User: I want to learn what makes a minibinder better against methylmalonyl-CoA epimerase, one trial at a time. Target sequence: MAPTQPNASSTANTATFLGNPMEICLVTRDYKRTISGLHALGVGPWRCYTFSPANTTNQTYRGQSSAFTLRVCFAELSPTMVYEVIQPVSGPNIFQEYLDAHGEGVHHIAYDMNGIPFEERVKKFEERGFVMSQGGSWMGKNHFAFFETEERTGTCFETYEFPADWDYPEPEEWFPQAP
The 75-residue starting binder: DLDKMSPEELKKESKKALKKMAEMAESSKLRMAMNFLRRKMAMPQSRESLRKALIVLRNIADGDGFSIDDLIRLR

Predicted starting complex, target first:
Amino acid sequence: MAPTQPNASSTANTATFLGNPMEICLVTRDYKRTISGLHALGVGPWRCYTFSPANTTNQTYRGQSSAFTLRVCFAELSPTMVYEVIQPVSGPNIFQEYLDAHGEGVHHIAYDMNGIPFEERVKKFEERGFVMSQGGSWMGKNHFAFFETEERTGTCFETYEFPADWDYPEPEEWFPQAP
Amino acid sequence: DLDKMSPEELKKESKKALKKMAEMAESSKLRMAMNFLRRKMAMPQSRESLRKALIVLRNIADGDGFSIDDLIRLR
């Protein structure tokens, strides 16, 4: 069996149900140090938010209701890729699990799953034997799900979607400076 | 016309263009562009950056097309 396809022309990740990767996330104990270091390498500027029970609904962790709070920072790496930095703050969550077990590092990669309906995305992971490990809805509208993929793939997989009329909330912080 | 808009007016027009894009037939390329431009609108920007972004947004929303290089130049 030999590869017969040239690398090339039909480009898109239409050959996989995962679609296009759209995010790489680092988990850290100190988001300021981490985004400062990434900024020195040309990754930035950063916009920072807090995800908490006050603005993130339907939080789940390992099949149970949760009330986690996270510091979540984003920077543009390219038109197709976002760098994310997460510092867990409180409550049961998979990011604190990672820190406790491994220290700081790359936690997950997110995929757009070709824009299929969110419920179908969860089903496609479950059909392949990967259950949801964490989920929620930021601002009640940005639905996200993480899957138990680490043991067999080396990293956690995520997917998230935005409604058609999505408008990002004002960041709580910009780094290195406010506008 | 664009040279006379305030930053607030540029943001408002950009949101109108994004809404029009959301009503167009979805494709992988259009979805990527829409997601990128939404994130760009969430970042601090100069008036000149807002003006450049609106030009690209309107071209896409009007069906005139775009290249990935157009988006890269907006970073």
How does it sit?

Advisor: In the computed pose, helices 1 and 2 carry most of the contacts. Charge pairs are spread across the site: binder K15 with the target's D167, R31 with D112, and R39 with E76, although R39 also lies near the target's R47, a like charge. M32, F36, L71 and I72 gather around the target's P79. In the loop after helix 2, M43 touches the target's R47, and P44 meets W174 and P179. Everything said here about structure and binding is a structure model's expectation, not a measurement, and real binding may differ.

User: Trial 1 is R31Q, on helix 2. Does it leave the predicted binding affinity intact?

Advisor: No, predicted affinity drops, so R31 stays. R31 forms a salt bridge with the target's D112 and lies against N114 and G115. The model gives no reliable placement for Q31. Glutamine is polar but uncharged, so losing the charge pair is a likely reason.

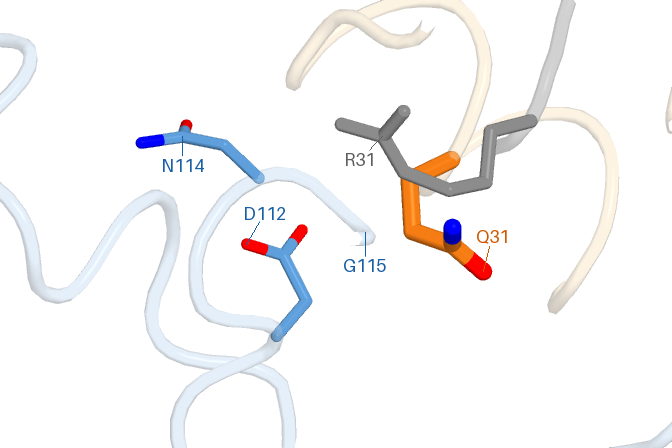
Close-up of R31Q, with the old side chain in gray, the new one in orange and the target's D112, N114 and G115 in blue. In every panel, a dashed line is a polar contact in that particular model; a bond that most other predictions lack is treated as absent in the text.

User: Trial 2 joins two helix 2 substitutions, F36W + R39F. Are they likely to hurt the interaction with the target?

Advisor: Yes, the model expects them to hurt it badly, and neither is kept. F36 rests on the target's P79. R39 pairs with E76, touches V82 and Y168, and hydrogen-bonds to the backbone of P79. The variant's pose is too uncertain to read new contacts. Phenylalanine cannot replace arginine's charge, which may contribute, but the trial cannot divide the blame between the two.

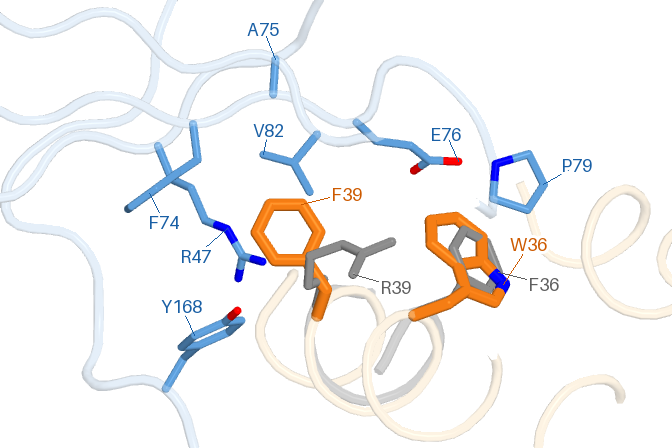
Close-up of F36W + R39F, with the target's R47, F74, A75, E76, P79, V82 and Y168.

User: Trial 3 is A22F + R31N, on helices 1 and 2. Verdict?

Advisor: Detrimental, by a large predicted margin; the starting design remains the best design so far. A22 is a small residue against the target's A164, and R31 is the partner of D112. Where the new side chains would settle is unclear. N31 has no charge to offer D112, a plausible part of the loss, while the effect of the bulkier F22 cannot be separated from it.

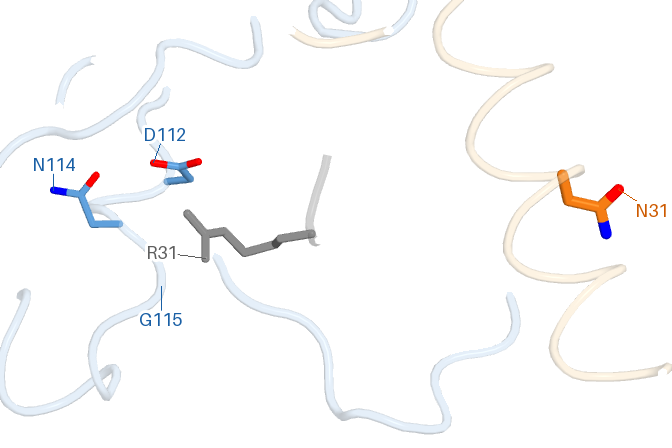
Close-up of R31N from this pair, laid onto the earlier design's pose, with the target's D112, N114 and G115.

User: Trial 4 is M43E + R75N, in the loop after helix 2 and at the C-terminal end. Does it leave the predicted affinity intact?

Advisor: No, predicted affinity drops sharply, and both substitutions are dropped. M43 touches the target's R47; R75 hydrogen-bonds to the backbone of L77 and touches S78. A glutamate near R47 looks reasonable on charge alone, so the old contacts do not explain the result. The new pose is unreliable, and neither substitution can be singled out.

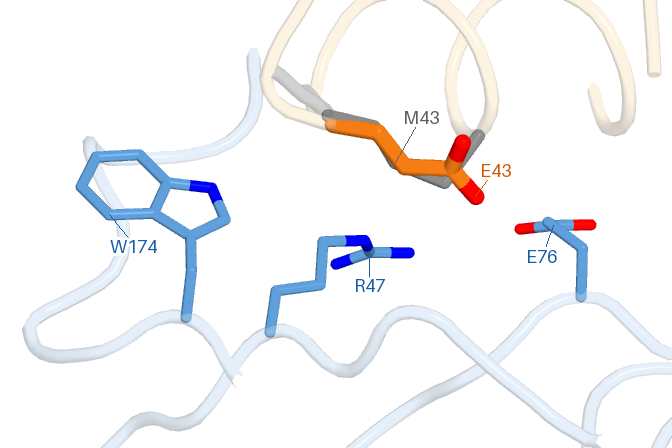
Close-up of M43E from this pair, laid onto the earlier design's pose, with the target's R47, E76 and W174.

User: Trial 5 is M32L, on helix 2. Is it likely to hurt the interaction?

Advisor: Yes, it is predicted to weaken it, so M32 stays. M32 lies against the target's P79 and T80. Leucine is also hydrophobic, but it is shaped differently and may fill this spot less well. That is only a guess, since L32 has no dependable modelled position.

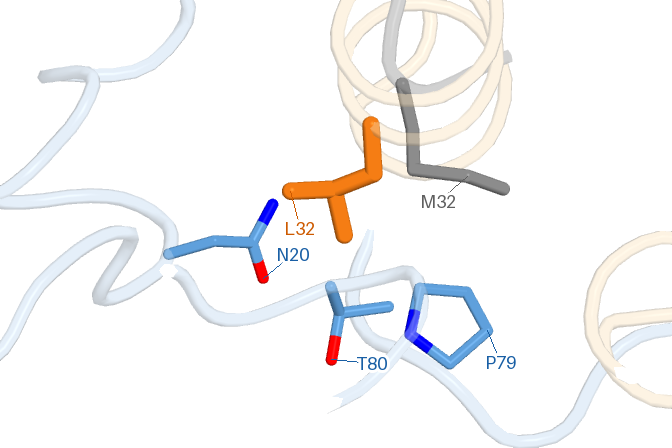
Close-up of M32L, with the target's N20, P79 and T80.

User: Trial 6 is M43Y, back in the loop after helix 2. Verdict?

Advisor: Beneficial, according to the prediction; M43Y is carried forward. M43 touches only the target's R47. Y43 still does, adds a hydrogen bond to it, and reaches P45, E76, W174 and P179. A side chain both aromatic and polar probably suits this mixed patch. R39 is also no longer close to R47, though R38 loses its contact with Y168.

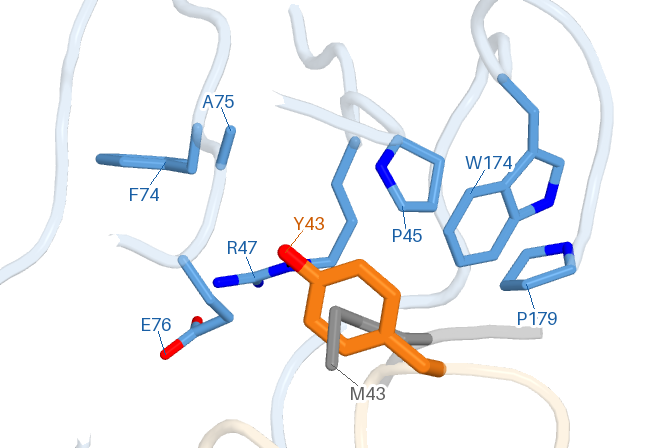
Close-up of M43Y, with the target's P45, R47, F74, A75, E76, W174 and P179.

User: Trial 7 adds I68Y, on helix 4. Does it leave the predicted affinity intact?

Advisor: No, predicted affinity drops, and I68 is kept. I68 has no steady contact with the target, whereas Y68 lies against P79. The gain in contact does not explain the loss. The whole modelled pose changes too, so the cost may come from elsewhere.

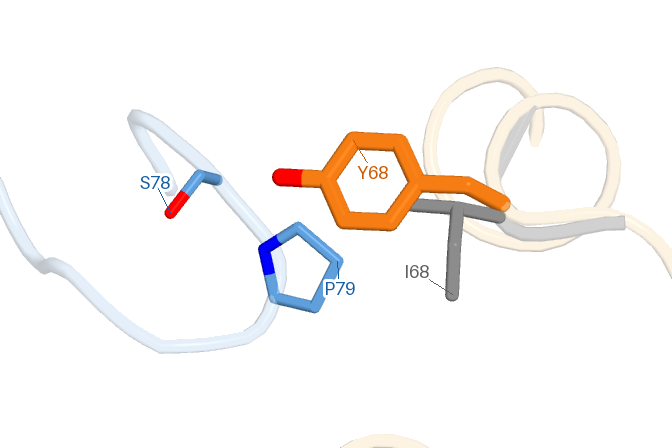
Close-up of I68Y, with the old binder laid onto the new pose and the target's S78 and P79.

User: Trial 8 is K19E + A42R, on helices 1 and 2. Are they likely to hurt the interaction?

Advisor: Yes, severely, by the model's estimate; neither is kept. K19 sits by the target's A164 and D165, and A42 by R47 and Y168. E19 would bring negative charge towards D165, and R42 positive charge towards R47, so like-charge repulsion is a reasonable suspicion. The variant's placement is unsure, and the two effects cannot be separated.

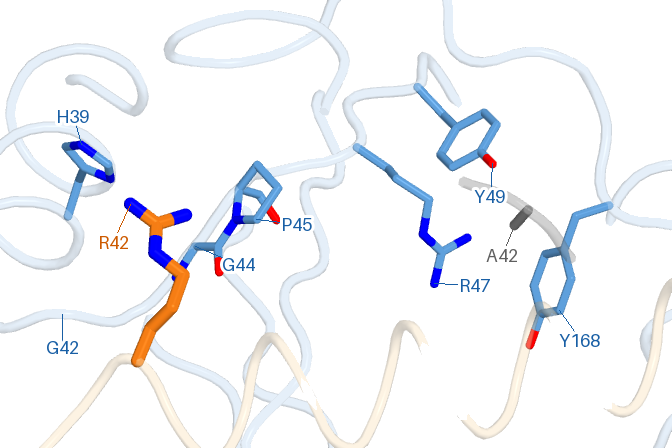
Close-up of A42R from this pair, laid onto the earlier design's pose, with the target's H39, G42, G44, P45, R47, Y49 and Y168.

User: Trial 9 is L18K, on helix 1. Verdict?

Advisor: Detrimental, with a large predicted loss, so L18 stays. L18 makes only marginal contact with the target's A164, so lost contact is a poor explanation. Swapping a greasy residue for a charged one may instead upset the binder's own packing, but with no trustworthy pose this stays open.

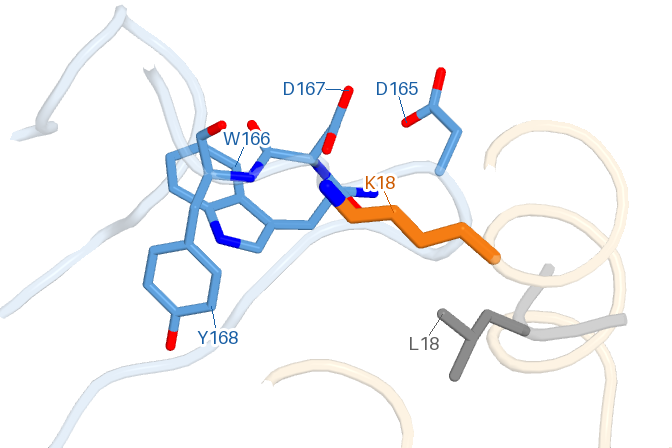
Close-up of L18K, laid onto the earlier design's pose, with the target's D165, W166, D167 and Y168.

User: Trial 10 is A42Y, on helix 2. Does it leave the predicted affinity intact?

Advisor: No, predicted affinity falls steeply; A42 remains. The small A42 lies against the target's R47 and Y168. Tyrosine is far larger, and there may be no room for it. The model does not settle on a position for Y42.

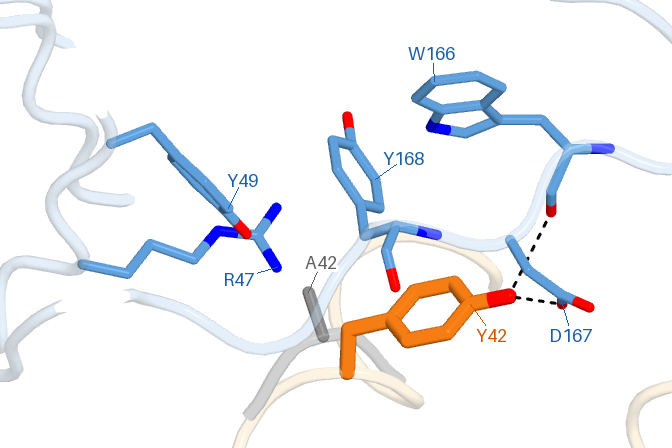
Close-up of A42Y, with the target's R47, Y49, W166, D167 and Y168.

User: Trial 11 is Y43F, which removes just the hydroxyl from Y43. Is it likely to hurt the interaction?

Advisor: Yes, it is expected to hurt it greatly, so Y43 stays. F43 keeps its contacts with the target's R47 and W174 and gains Y168 and P171, but loses P45, E76, P179 and the hydrogen bond to R47. The missing hydroxyl is the likely root. R39 also comes near R47 again, and K15 no longer touches D167.

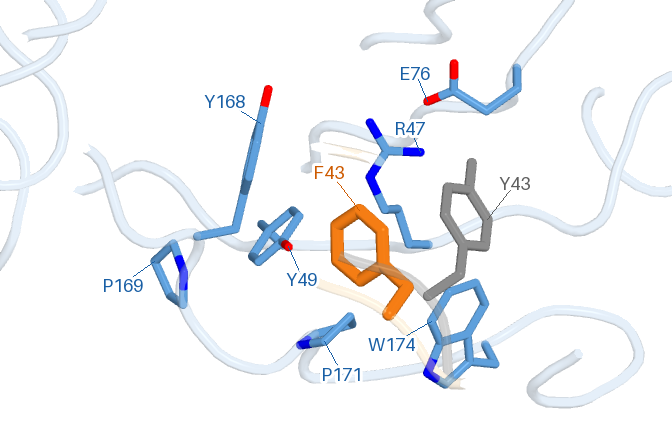
Close-up of Y43F, with the target's R47, Y49, E76, Y168, P169, P171 and W174.

User: Trial 12 is M32H, on helix 2. Verdict?

Advisor: Detrimental, on the prediction; M32 is retained. M32 touches the target's P79 and T80, while H32 touches N20 and T80. Histidine is more polar than methionine, and losing the contact with P79 probably matters.

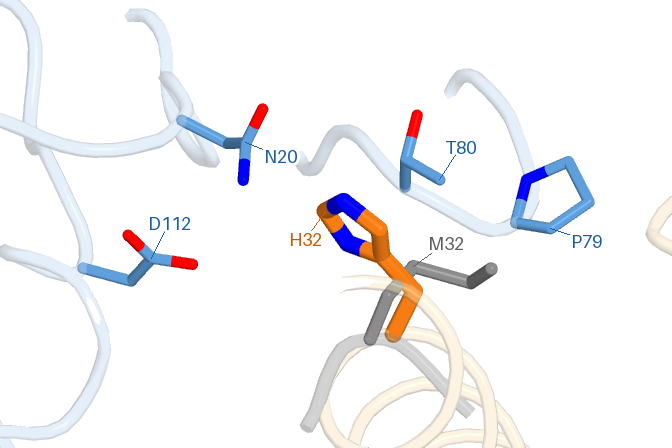
Close-up of M32H, with the target's N20, P79, T80 and D112.

User: Trial 13 is R38Q + R39N, neighbours on helix 2. Do they leave the predicted affinity intact?

Advisor: No, predicted affinity drops heavily, and both arginines stay. R38 hydrogen-bonds to the backbone of the target's P163 and A164 and lies against W166. R39 pairs with E76 and hydrogen-bonds to the backbone of S78 and P79. Removing two positive charges, one of them paired with E76, may well be costly, but no new pose is reliable and the shares are unknown.

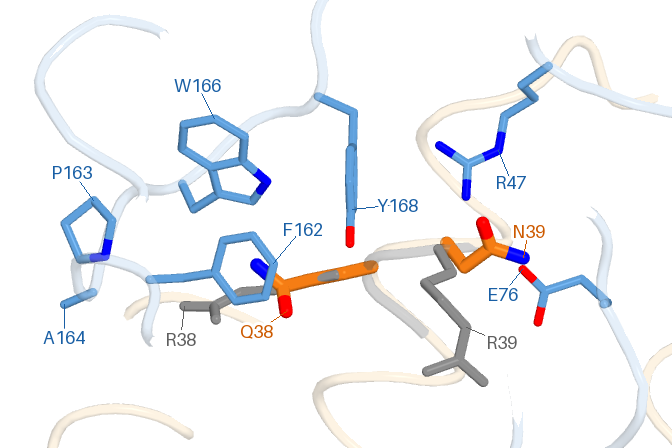
Close-up of R38Q + R39N, laid onto the earlier design's pose, with the target's R47, E76, F162, P163, A164, W166 and Y168.

User: Trial 14 is K19I + I68Y, on helices 1 and 4. Are they likely to hurt the interaction?

Advisor: No, together they should help, and both are carried forward. K19 touches the target's A164 and D165; I19 keeps only D165. Y68 gains P79, and K15 now touches D165 as well. These contacts do not clearly explain the gain. I68Y alone was predicted to weaken binding, so the benefit depends on the combination or on K19I, which is not tested alone.

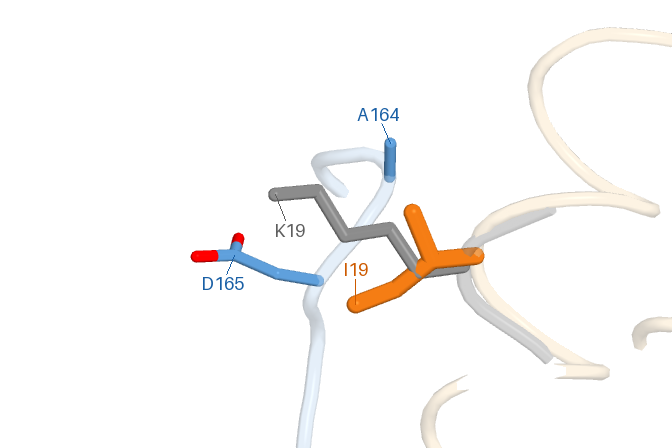
Close-up of K19I from this pair, with the target's A164 and D165.

User: Trial 15 is M41R, near the end of helix 2. Verdict?

Advisor: Beneficial, as modelled, and M41R joins the best design so far. M41 has no steady target contact; R41 forms a salt bridge with the target's D167. That added charge pair is the likely reason, and it seems to outweigh R38's lost hydrogen bond to the backbone of P163 and Y43's lost contact with P45.

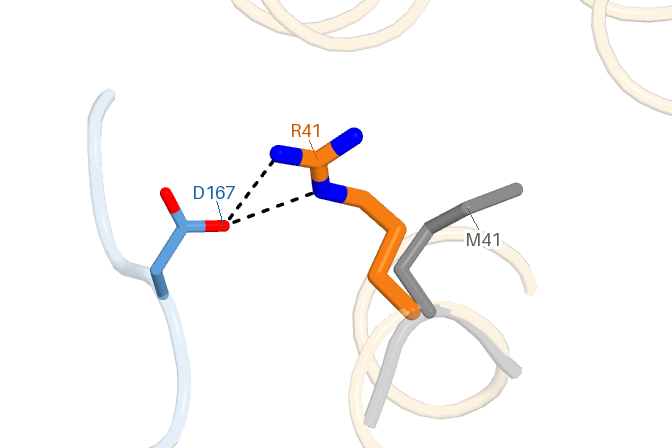
Close-up of M41R, with the target's D167.

User: Trial 16 is Y43F again, now on the updated design. Does it leave the predicted affinity intact?

Advisor: No, predicted affinity again drops a long way, so Y43 stays. Here Y43 hydrogen-bonds to the target's R47 and touches E76 and W174. F43 cannot make that hydrogen bond, which fits the earlier result, though this time its pose is uncertain.

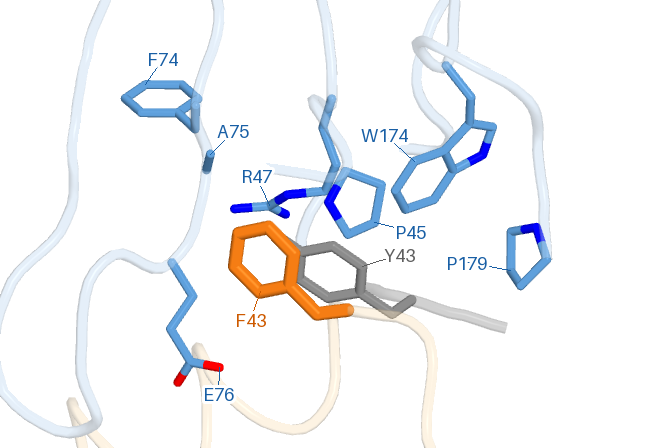
Close-up of Y43F on the updated design, with the target's P45, R47, F74, A75, E76, W174 and P179.

User: Trial 17 is G65D, in the loop before helix 4. Is it likely to hurt the interaction?

Advisor: Yes, the predicted harm is large, and G65 is kept. G65 has no steady target contact, so the interface offers no explanation. Glycine is unusually flexible, and the loop may need that, but the model gives no firm pose to check it against.

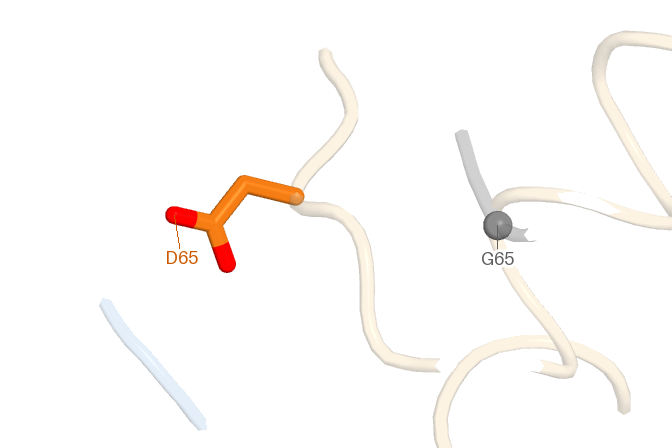
Close-up of G65D, laid onto the earlier design's pose, with no target residue close enough to be drawn.

User: That was the last trial. Which design is the overall best?

Advisor: The one carrying M43Y, K19I, I68Y and M41R, which is predicted to bind far more strongly than the starting design, with a confident modelled interface. Its sequence: DLDKMSPEELKKESKKALIKMAEMAESSKLRMAMNFLRRKRAYPQSRESLRKALIVLRNIADGDGFSYDDLIRLR

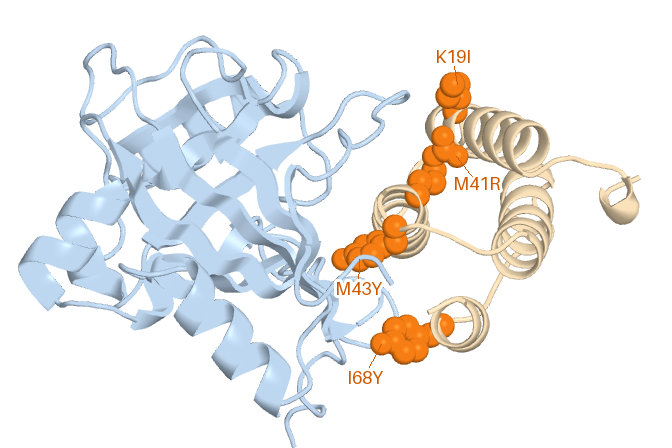
The whole final complex, with the target in pale blue, the binder in pale orange and the side chains that differ from the start as orange spheres.

User: So what does this target want from a binder?

Advisor: The predictions favor positive charge facing its acidic residues: R31 for D112, R39 for E76, and K15 and R41 for D167. R31 has the clearest support, since the neutral R31Q alone is predicted to weaken binding; R39 was changed only in pairs, and K15 never.

Position 43 favors tyrosine, which combines an aromatic ring with a hydroxyl near the target's R47, E76 and W174. Methionine is predicted weaker there, and phenylalanine falls far short in both backgrounds.

Around P79 and T80, position 32 favors methionine over leucine or histidine. F36, L71 and I72 also face P79, but only F36 was varied, and only in a pair. Y68 is favored alongside I19, not by itself.

Position 42 favors a small alanine: tyrosine is predicted to be very costly, and arginine fares badly in a pair. Avoid bulk there, and be wary of placing negative charge near D165. Finally, keep L18 and G65. They contribute little or no direct contact, yet changing either is predicted to be very damaging, so a binder's own framework deserves as much care as its contacts.